The target is peptide methionine sulfoxide reductase MsrB: MRIVLIAILFVMTTNCSSQGQDKKETQKMNNPYYSRTDTTHLNVSDKEWKKILPEDVYRVARKEGTERPFTGKYWDSEAKGTYYCAVCGNKLFRSTAKFASSCGWPSFFEPVRPNSVNYKPDHSLGMNRIEVECARCDSHLGHIFDDGPEPTGKRFCMNSIVLDFEPDEK

The starting design is a 63-residue minibinder: QIVERISKYESNDKKFEVVELSNGKSKLVIYDKDGNILKEKEFEEKIIAIIAFLNAIKEEAKK

A model of the two together, with the target as the first chain:
């Protein structure tokens, strides 16, 4: 008895790639340093950043400007997703750590990783504050305060313009 | 013993850091300006060490 089974190989590759195609795009235009996966510290000059970044992003991230309260994209957002550094793509905050604050800037009680950010003294404007910087590119993000909710009691008060939001997929 | 440096902060007179140890614990270390250890404490969990660090640098920043 000779039974020859012809194996029909149907290559169903199109559906597997479609899920990857539905991911939200990150803005990478003319910024060769932007990466959402590379955590290696960048040593890029402000002159180089000025050529690459939009002027309003550069002013806040590199020259420590502050966006006006209640004018940023994210101060009142409840969207679910991830906040990346707008300068370099470093992963900074999850929406699950975001909370409503009356301060007019987006507020988080913790970063995604303890080493996603760095801390520096800031004595400007007659205040004793702690500046928060992106640990990958050293860009100014905002400040940290002790008036946040549990579990940390901390409020990371961040400028919206230095954050690049990626919504979760449904 | 130290496998990673997690956080750091430097004031005029002190340096604060959190490190991860090879035994899985985390440690907050405070140094004077000459590099002598003023205080150190181990924590079983990284998050508890980070909260202690954030509280310590806040107190230092008040000066």
């Amino acid at each position: 008895m000779r039974i020859v089974l012809i194996a029909i190989l149907f290559v169903m590759t199109t559906n597997c790639s479609s899920q990857g195609q539905d991911k939200k795009e990150t803005q990478k235009m003319n910024n060769p340093y932007y990466s959402r996966t590379d955590t290696t510290h960048l040593n890029v000059s402000d002159k180089e950043w000025k050529k690459i970044l939009p002027e309003d992003v550069y002013r806040v991230a590199r020259k420590e400007g502050t966006e006006r309260p209640f004018t940023g994209k994210y101060w009142d957002s409840e969207a679910k997703g991830t906040y990346y550094c707008a300068v370099c793509g470093n992963k900074l905050f999850r929406s699950t750590a975001k909370f409503a604050s009356s301060c007019g800037w987006p507020s988080f009680f913790e970063p995604v990783r303890p080493n996603s950010v760095n801390y520096k003294p800031d004595h400007s404007l007659g205040m004793n504050r702690i500046e928060v910087e992106c640990a990958r590119c050293d860009s100014h993000l905002g400040h940290i305060f002790d008036d946040g909710p549990e579990p940390t009691g901390k409020r990371f008060c961040m400028n919206s313009i230095v954050l690049d939001f990626e919504p979760d997929e449904k | 013993q130290i496998v990673e440096r997690i956080s750091k902060y430097e004031s005029n007179d002190k340096k604060f850091e959190v490190v991860e140890l090879s035994n899985g614990k985390s440690k907050l270390v405070i140094y004077d300006k000459d590099g002598n250890i003023l205080k150190e404490k181990e924590f079983e969990e990284k998050i508890i060490a980070i909260i202690a660090f954030l509280n310590a640098i806040k107190e230092e920043a008040k000066k």

The site centres on the MsrB strand that carries Y119, K120 and P121, together with the strand residues I130 and I144 and the loop residues P114, N115, D146 and K154. On the binder's first strand, E4 hydrogen-bonds to target N115, I6 rests on target P114, and Y9 lies across target Y119, K120, P121 and I130. On its helix, I50 meets target P114, while F53, L54 and I57 gather around target Y119. Binder N55, K58 and A61 reach target K154, D146 and I130, respectively.

All structures and outcomes here are computed predictions, and none has been confirmed by experiment. Each mutant is made from, and compared with, the working design, meaning the best binder so far.

## Mutant 1: I6N+E10W+N55A

In the starting design, I6 sits against target P114, E10 grazes target P121, and N55 hydrogen-bonds to target K154. The predicted effect of replacing all three is negative, and the starting design stays. The mutant cannot be placed reliably on MsrB. Losing a nonpolar contact, losing a hydrogen bond and adding a bulky ring could each contribute.

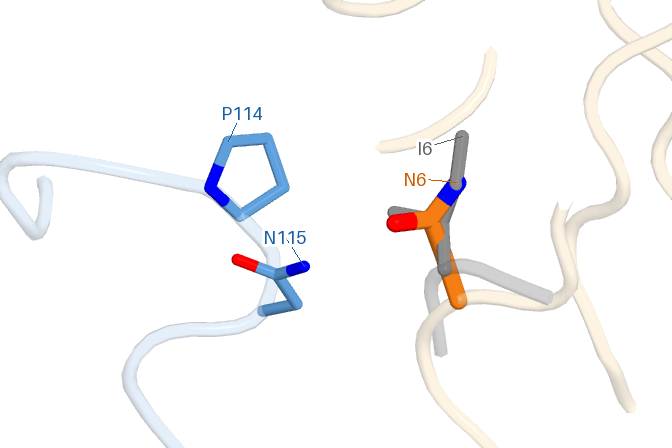
I6N overlaid on the earlier pose near target P114 and N115, with the old side chain gray, the new one orange and target residues blue. Throughout, dashed lines are the polar contacts of just the one model drawn; a bond that most other predictions lack is treated as absent in the text.

## Mutant 2: K62S

K62, near the end of the binder helix, makes only glancing contact with target N128. Serine comes out ahead in the prediction, and K62S enters the working design. S62 has no consistent contact with MsrB, so the contacts do not explain the gain. The lysine at least appears dispensable.

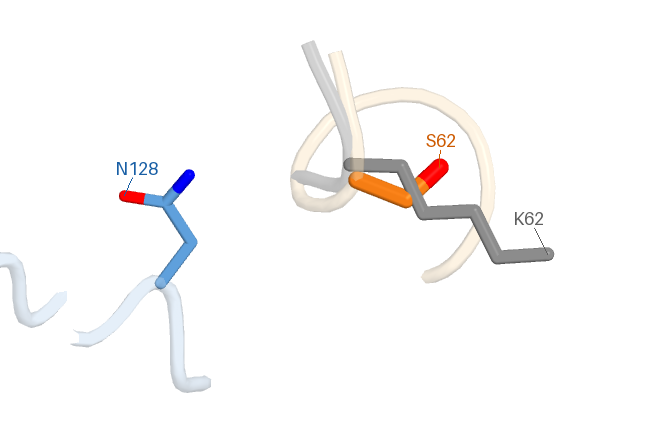
K62S beside target N128.

## Mutant 3: L54A+I57M

Both mutations fall in the nonpolar face of the helix, where L54 touches target Y119, I144 and K154, and I57 touches target Y119 and I130. Predicted binding is sharply reduced, and the pair is dropped. No dependable binding geometry emerges. Trimming leucine to a methyl group probably leaves a gap over target Y119 and I144, although the methionine may share the blame.

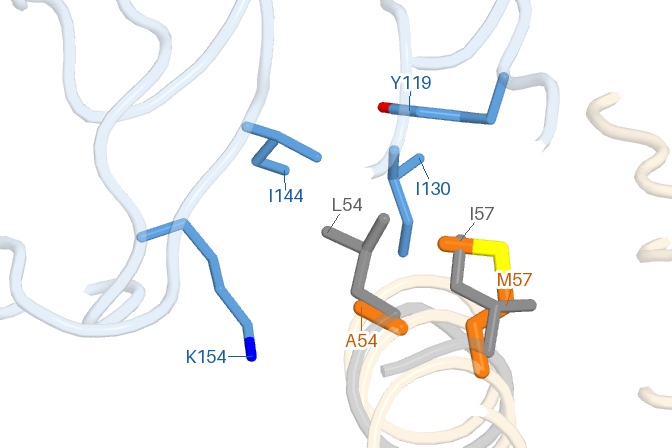
L54A+I57M overlaid on the earlier pose, with target Y119, I130, I144 and K154.

## Mutant 4: E10M+K58N+A61Y

E10 lightly brushes target P121, K58 lies against target D146, and A61 rests on target I130. This mutant underperforms in silico and is not kept.

The binder settles in a different orientation. N58 hydrogen-bonds to the backbone of target P114 and V117 and touches target N115, Y61 lies on target R113, P114 and N115, and M10 has no lasting partner. Tyrosine may be too large for the space alanine occupied, but the shift cannot be assigned to one mutation. New hydrogen bonds do not necessarily repay the loss of the original arrangement.

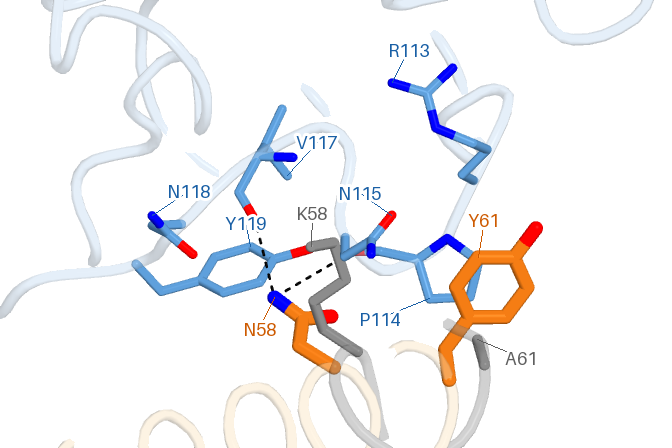
K58N+A61Y with the earlier binder overlaid on the mutant's pose, near target R113, P114, N115 and V117.

## Mutant 5: K8R+L54F

K8 on the strand just reaches target Y119, and L54 on the helix sits among target Y119, I144 and K154. Together the mutations are predicted to stabilize the complex, and both join K62S in the working design.

F54 keeps the leucine's partners and offers them a broader, aromatic surface. R8 lies against target N118, and the backbones of R8 and E10 now hydrogen-bond to the backbone of target Y119, as in paired β-strands. Binder R5 and I6 also gain backbone hydrogen bonds with target N115, while N55 loses its bond to target K154. Fuller packing and better strand pairing plausibly outweigh that loss, though neither mutation can be credited alone.

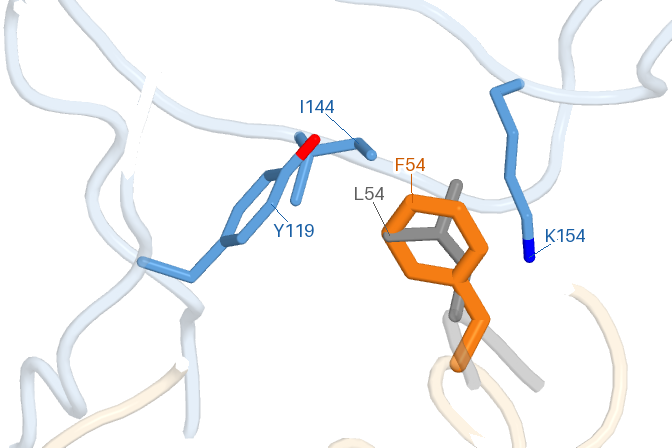
L54F among target Y119, I144 and K154.

## Mutant 6: S7F+I50Y

Both original residues face target P114, S7 only marginally and I50 in direct contact. With aromatic rings at both positions, the mutant falls far behind in the prediction and is discarded. Its position on the target is uncertain. One reading is that two large rings crowd the loop around target P114 and hold the binder away.

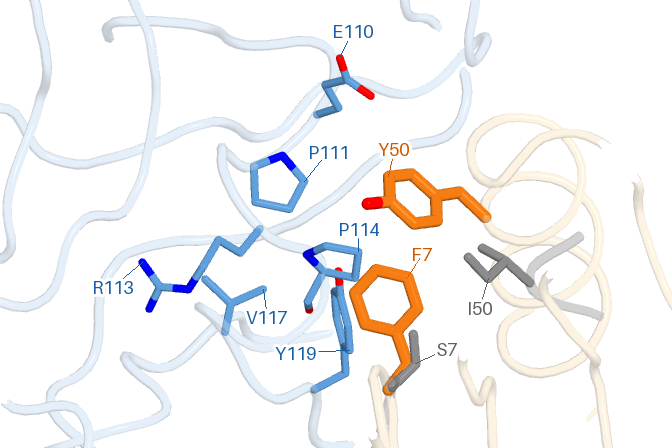
S7F+I50Y with nearby target residues, including R113, P114, V117 and Y119.

## Mutant 7: I6L+I48K+A61V

I6 contacts target P114 and shares a backbone hydrogen bond with target N115. I48 has no regular partner on MsrB, and A61 touches target I130 and makes a backbone hydrogen bond to target H123. The mutant outperforms the working design in silico, so all three mutations are carried forward.

V61 now spans target P121 and I130, without the bond to H123. L6 only skims target P114 and N115, and K48 stays clear of the interface. A modestly larger nonpolar group at position 61 is an appealing explanation, but effects of the other two mutations on the binder's own fold cannot be excluded.

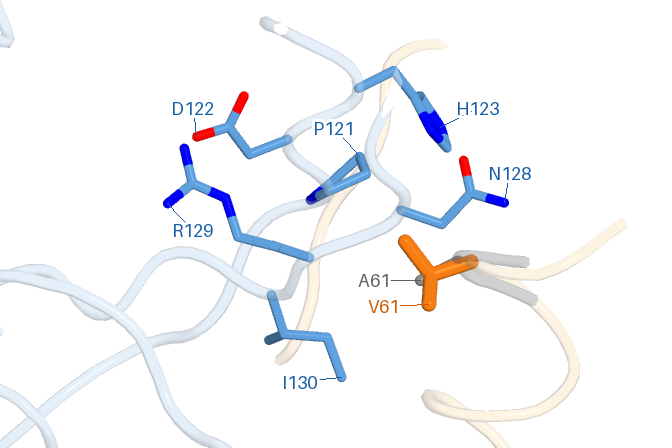
A61V with surrounding target residues, including P121, H123 and I130.

## Mutant 8: I50M

I50 leans on the ring of target P114. With methionine in its place, predicted binding is essentially unchanged, and the working design keeps isoleucine. M50 touches the same proline, and binder L6 gains a backbone hydrogen bond with target N115 to no evident benefit. Either medium-sized nonpolar side chain seems able to cover this spot.

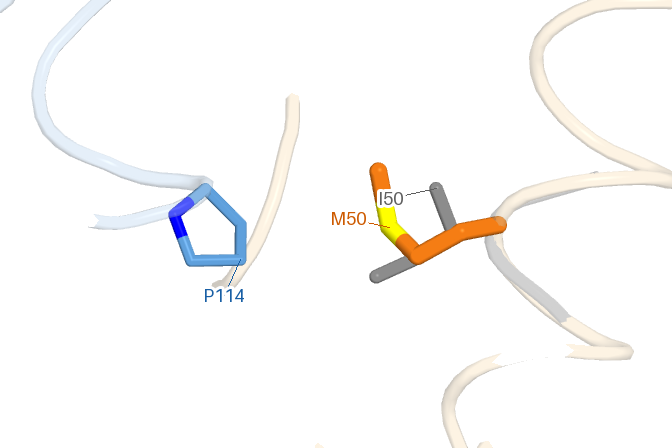
I50M next to target P114.

## Mutant 9: S11D

S11, in the loop after the binder's first strand, sits against target P121. The predicted effect of this single mutation is strongly negative, and serine stays. The binder adopts another pose, in which D11 has no stable contact with MsrB. A carboxylate is larger than a hydroxyl and costlier to remove from water, which may make it a poor neighbour for the nonpolar proline ring.

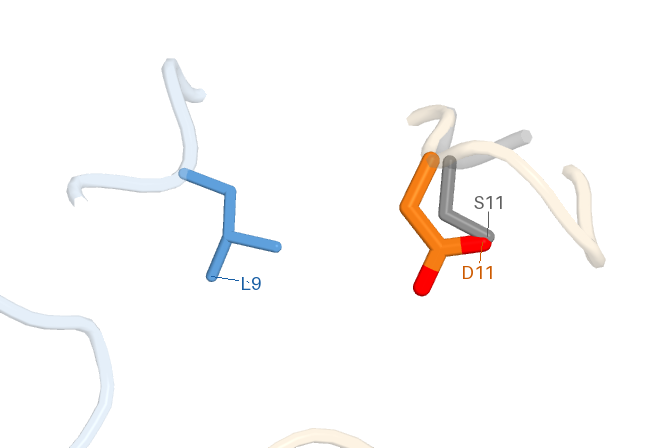
S11D with the earlier binder overlaid on the mutant's pose, and target L9 drawn.

## Mutant 10: K58Y

K58 lies along target D146 and forms a salt bridge with it. Tyrosine is predicted to destabilize the complex severely and is not adopted.

Locally, Y58 looks well placed: it touches target I130, F145, D146 and K154, and hydrogen-bonds to the backbone of target I144, F145 and D146. However, the salt bridge is gone, R8 and E10 lose their backbone bonds to target Y119, and S11 leaves target P121. Accommodating the ring apparently pulls the binder strand from its partner, so a mutation has to be judged across the whole interface.

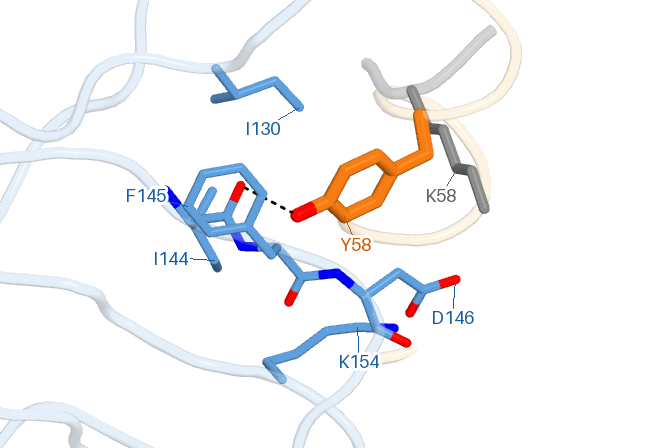
K58Y with target I130, I144, F145, D146 and K154.

## Mutant 11: R8W+F53V

R8 touches target N118 and pairs through its backbone with target Y119, which F53 contacts from the helix. The mutant underperforms by a wide margin in silico, leaving the working design as it is. No trustworthy pose is found. Valine probably cannot cover target Y119 as phenylalanine does, and tryptophan may disturb the strand pairing, but the two effects cannot be separated.

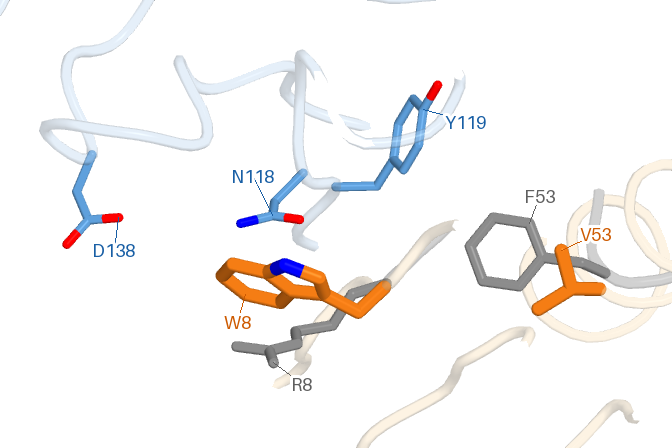
R8W+F53V overlaid on the earlier pose, with target N118, Y119 and D138.

## Mutant 12: E4M+I57M

E4 now has only a faint contact with target N115, while I57 sits against target Y119 and I130. Predicted binding is reduced, and neither mutation is retained.

Each methionine keeps its predecessor's contacts. In addition, L6 gains a backbone bond with target N115 and V61 reaches target N128, so the contacts do not account for the decline. A flexible methionine may fit position 57 less snugly than a branched isoleucine, or the charge of E4 may matter.

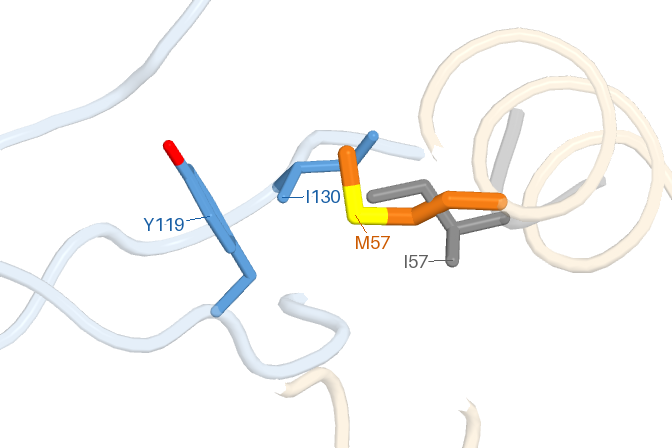
I57M beside target Y119 and I130.

## Mutant 13: L6D+E10Y

L6 is at the fringe of target P114 and N115, and E10 bonds through its backbone to target Y119. This pair comes out far behind in the prediction and is set aside.

Y10 preserves the backbone bond, adds contacts with target N118 and K120, and hydrogen-bonds to target E133. D6 presses against target P114. These richer contacts offer no direct explanation, though placing a charge against proline could carry a desolvation cost. Whether Y10 would help alone is unknown.

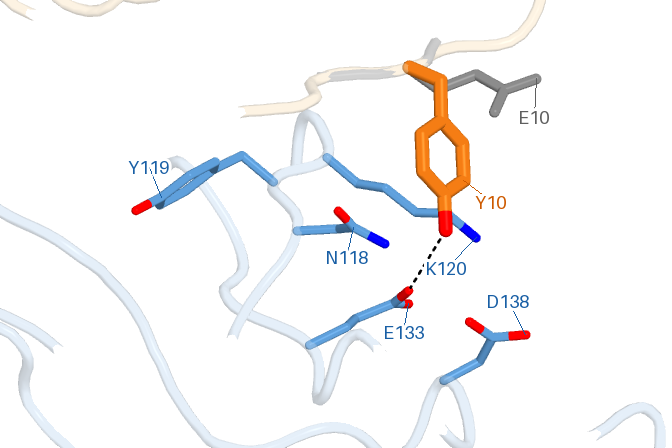
E10Y with target N118, Y119, K120, E133 and D138.

## Mutant 14: R5S+Y9W+K58N

R5 makes a backbone hydrogen bond to target N115, Y9 covers target Y119, K120 and P121, and K58 pairs with the charge of target D146. The combination has a large negative predicted effect and is not carried forward. Its binding mode is unresolved. Asparagine cannot form the salt bridge, and tryptophan may overfill the tyrosine's place, although R5S could also contribute.

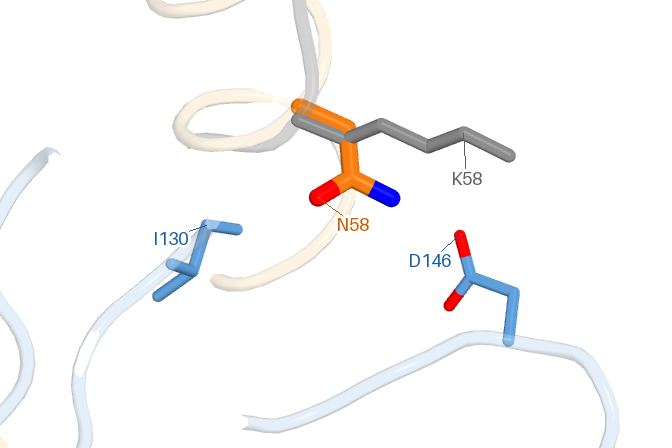
K58N overlaid on the earlier pose, near target I130 and D146.

## Mutant 15: R8W+E10W+I57E

R8 and E10 supply the backbone pairing with target Y119, R8 also touches target N118, and I57 covers target Y119 and I130. Predicted binding drops steeply, so the working design stands. The mutant has no convincing placement. Glutamate would put a charge on a largely nonpolar patch, and two tryptophans add considerable bulk to the pairing strand; either could be responsible.

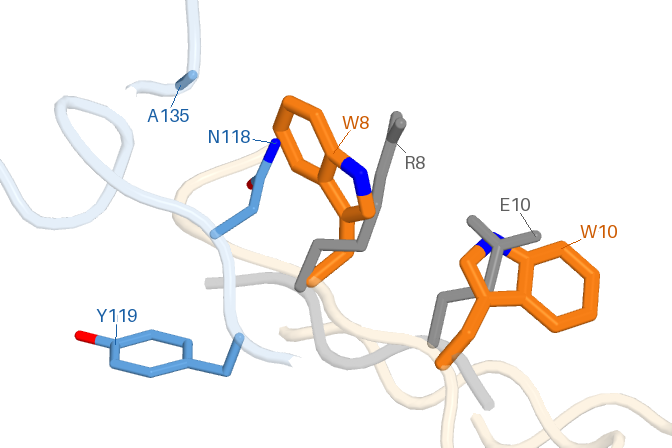
R8W+E10W overlaid on the earlier pose, with target N118, Y119 and A135.

## Mutant 16: L6Y

L6 makes only light contact with target P114 and N115. Tyrosine alone is predicted to destabilize the complex greatly, and leucine is kept. The resulting pose is too uncertain to supply contacts. The ring may not fit beside the target loop, or it may upset the binder's own packing. Light contact evidently does not guarantee that a position is free to change.

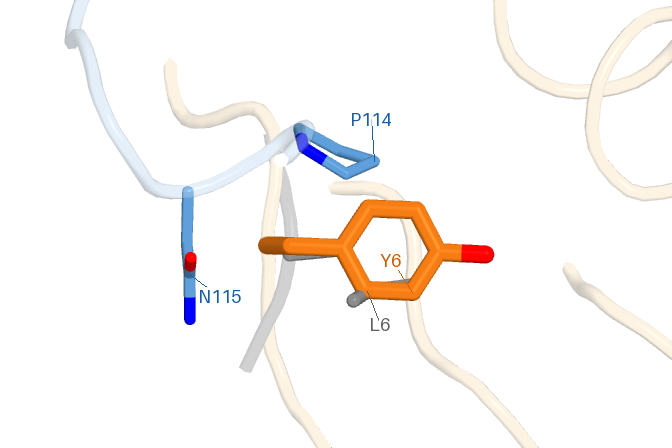
L6Y near target P114 and N115.

## Mutant 17: Y9Q+I50W+F53D

Y9 lies over target Y119, K120 and P121, I50 meets target P114, and F53 meets target Y119. In silico the mutant underperforms heavily, and it is rejected. No well-defined complex is predicted. Replacing two aromatic partners of target Y119 with polar groups probably weakens the nonpolar centre, while tryptophan may crowd target P114.

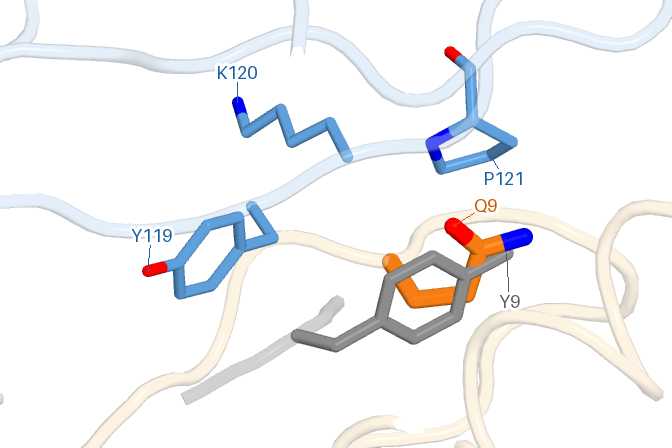
Y9Q overlaid on the earlier pose, with target Y119, K120 and P121.

## Mutant 18: E4G+I57E

E4 scarcely reaches target N115, whereas I57 is seated on target Y119 and I130. The prediction puts this mutant far behind, and both mutations are dropped. As with the other mutant containing I57E, the binder cannot be positioned with any assurance. That fits a penalty for burying a charge, although glycine could also loosen the binder's strand.

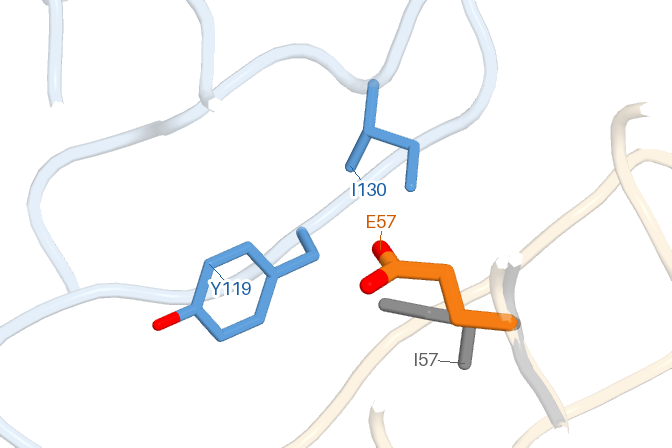
I57E overlaid on the earlier pose, beside target Y119 and I130.

## The resulting design

The best design overall is mutant 7, which carries I6L+K8R+I48K+L54F+A61V+K62S relative to the start. It comes out far ahead of the starting design in the prediction, and its interface is modelled with confidence.

Its sequence is: QIVERLSRYESNDKKFEVVELSNGKSKLVIYDKDGNILKEKEFEEKIKAIIAFFNAIKEEVSK

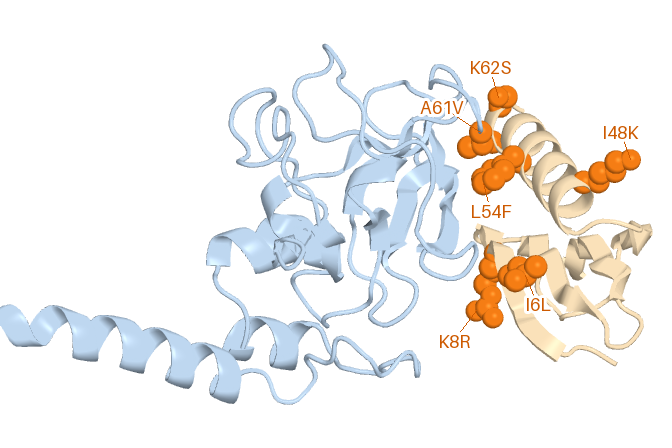
The whole final complex, with MsrB pale blue, the binder pale orange and side chains that differ from the start as orange spheres.

## What MsrB asks of a binder

The predictions favor a strand and a helix that converge on target Y119. On the strand, binder positions 8 and 10 pair with the Y119 backbone and R5 makes a backbone bond to target N115. Aromatic Y9 covers target Y119 through P121, and small, uncharged S11 sits against that proline.

On the helix, they favor aromatic F53 and F54 around target Y119, branched nonpolar I57 and V61 over target I130, and positively charged K58 opposite target D146. Near target P114, medium aliphatic side chains fare best: leucine or isoleucine at binder position 6, and isoleucine or methionine at 50. Serine is preferred to lysine at 62.

The clearest mutations to avoid are L6Y, S11D and K58Y, each of which greatly reduces predicted binding alone. Combined mutations also argue, less directly, against shrinking binder positions 53 or 54, placing acids at 6, 53 or 57, and putting large rings at 8 or 50. Above all, the predictions favor keeping the strand pairing, the nonpolar centre and the salt bridge together over gaining new contacts at their expense.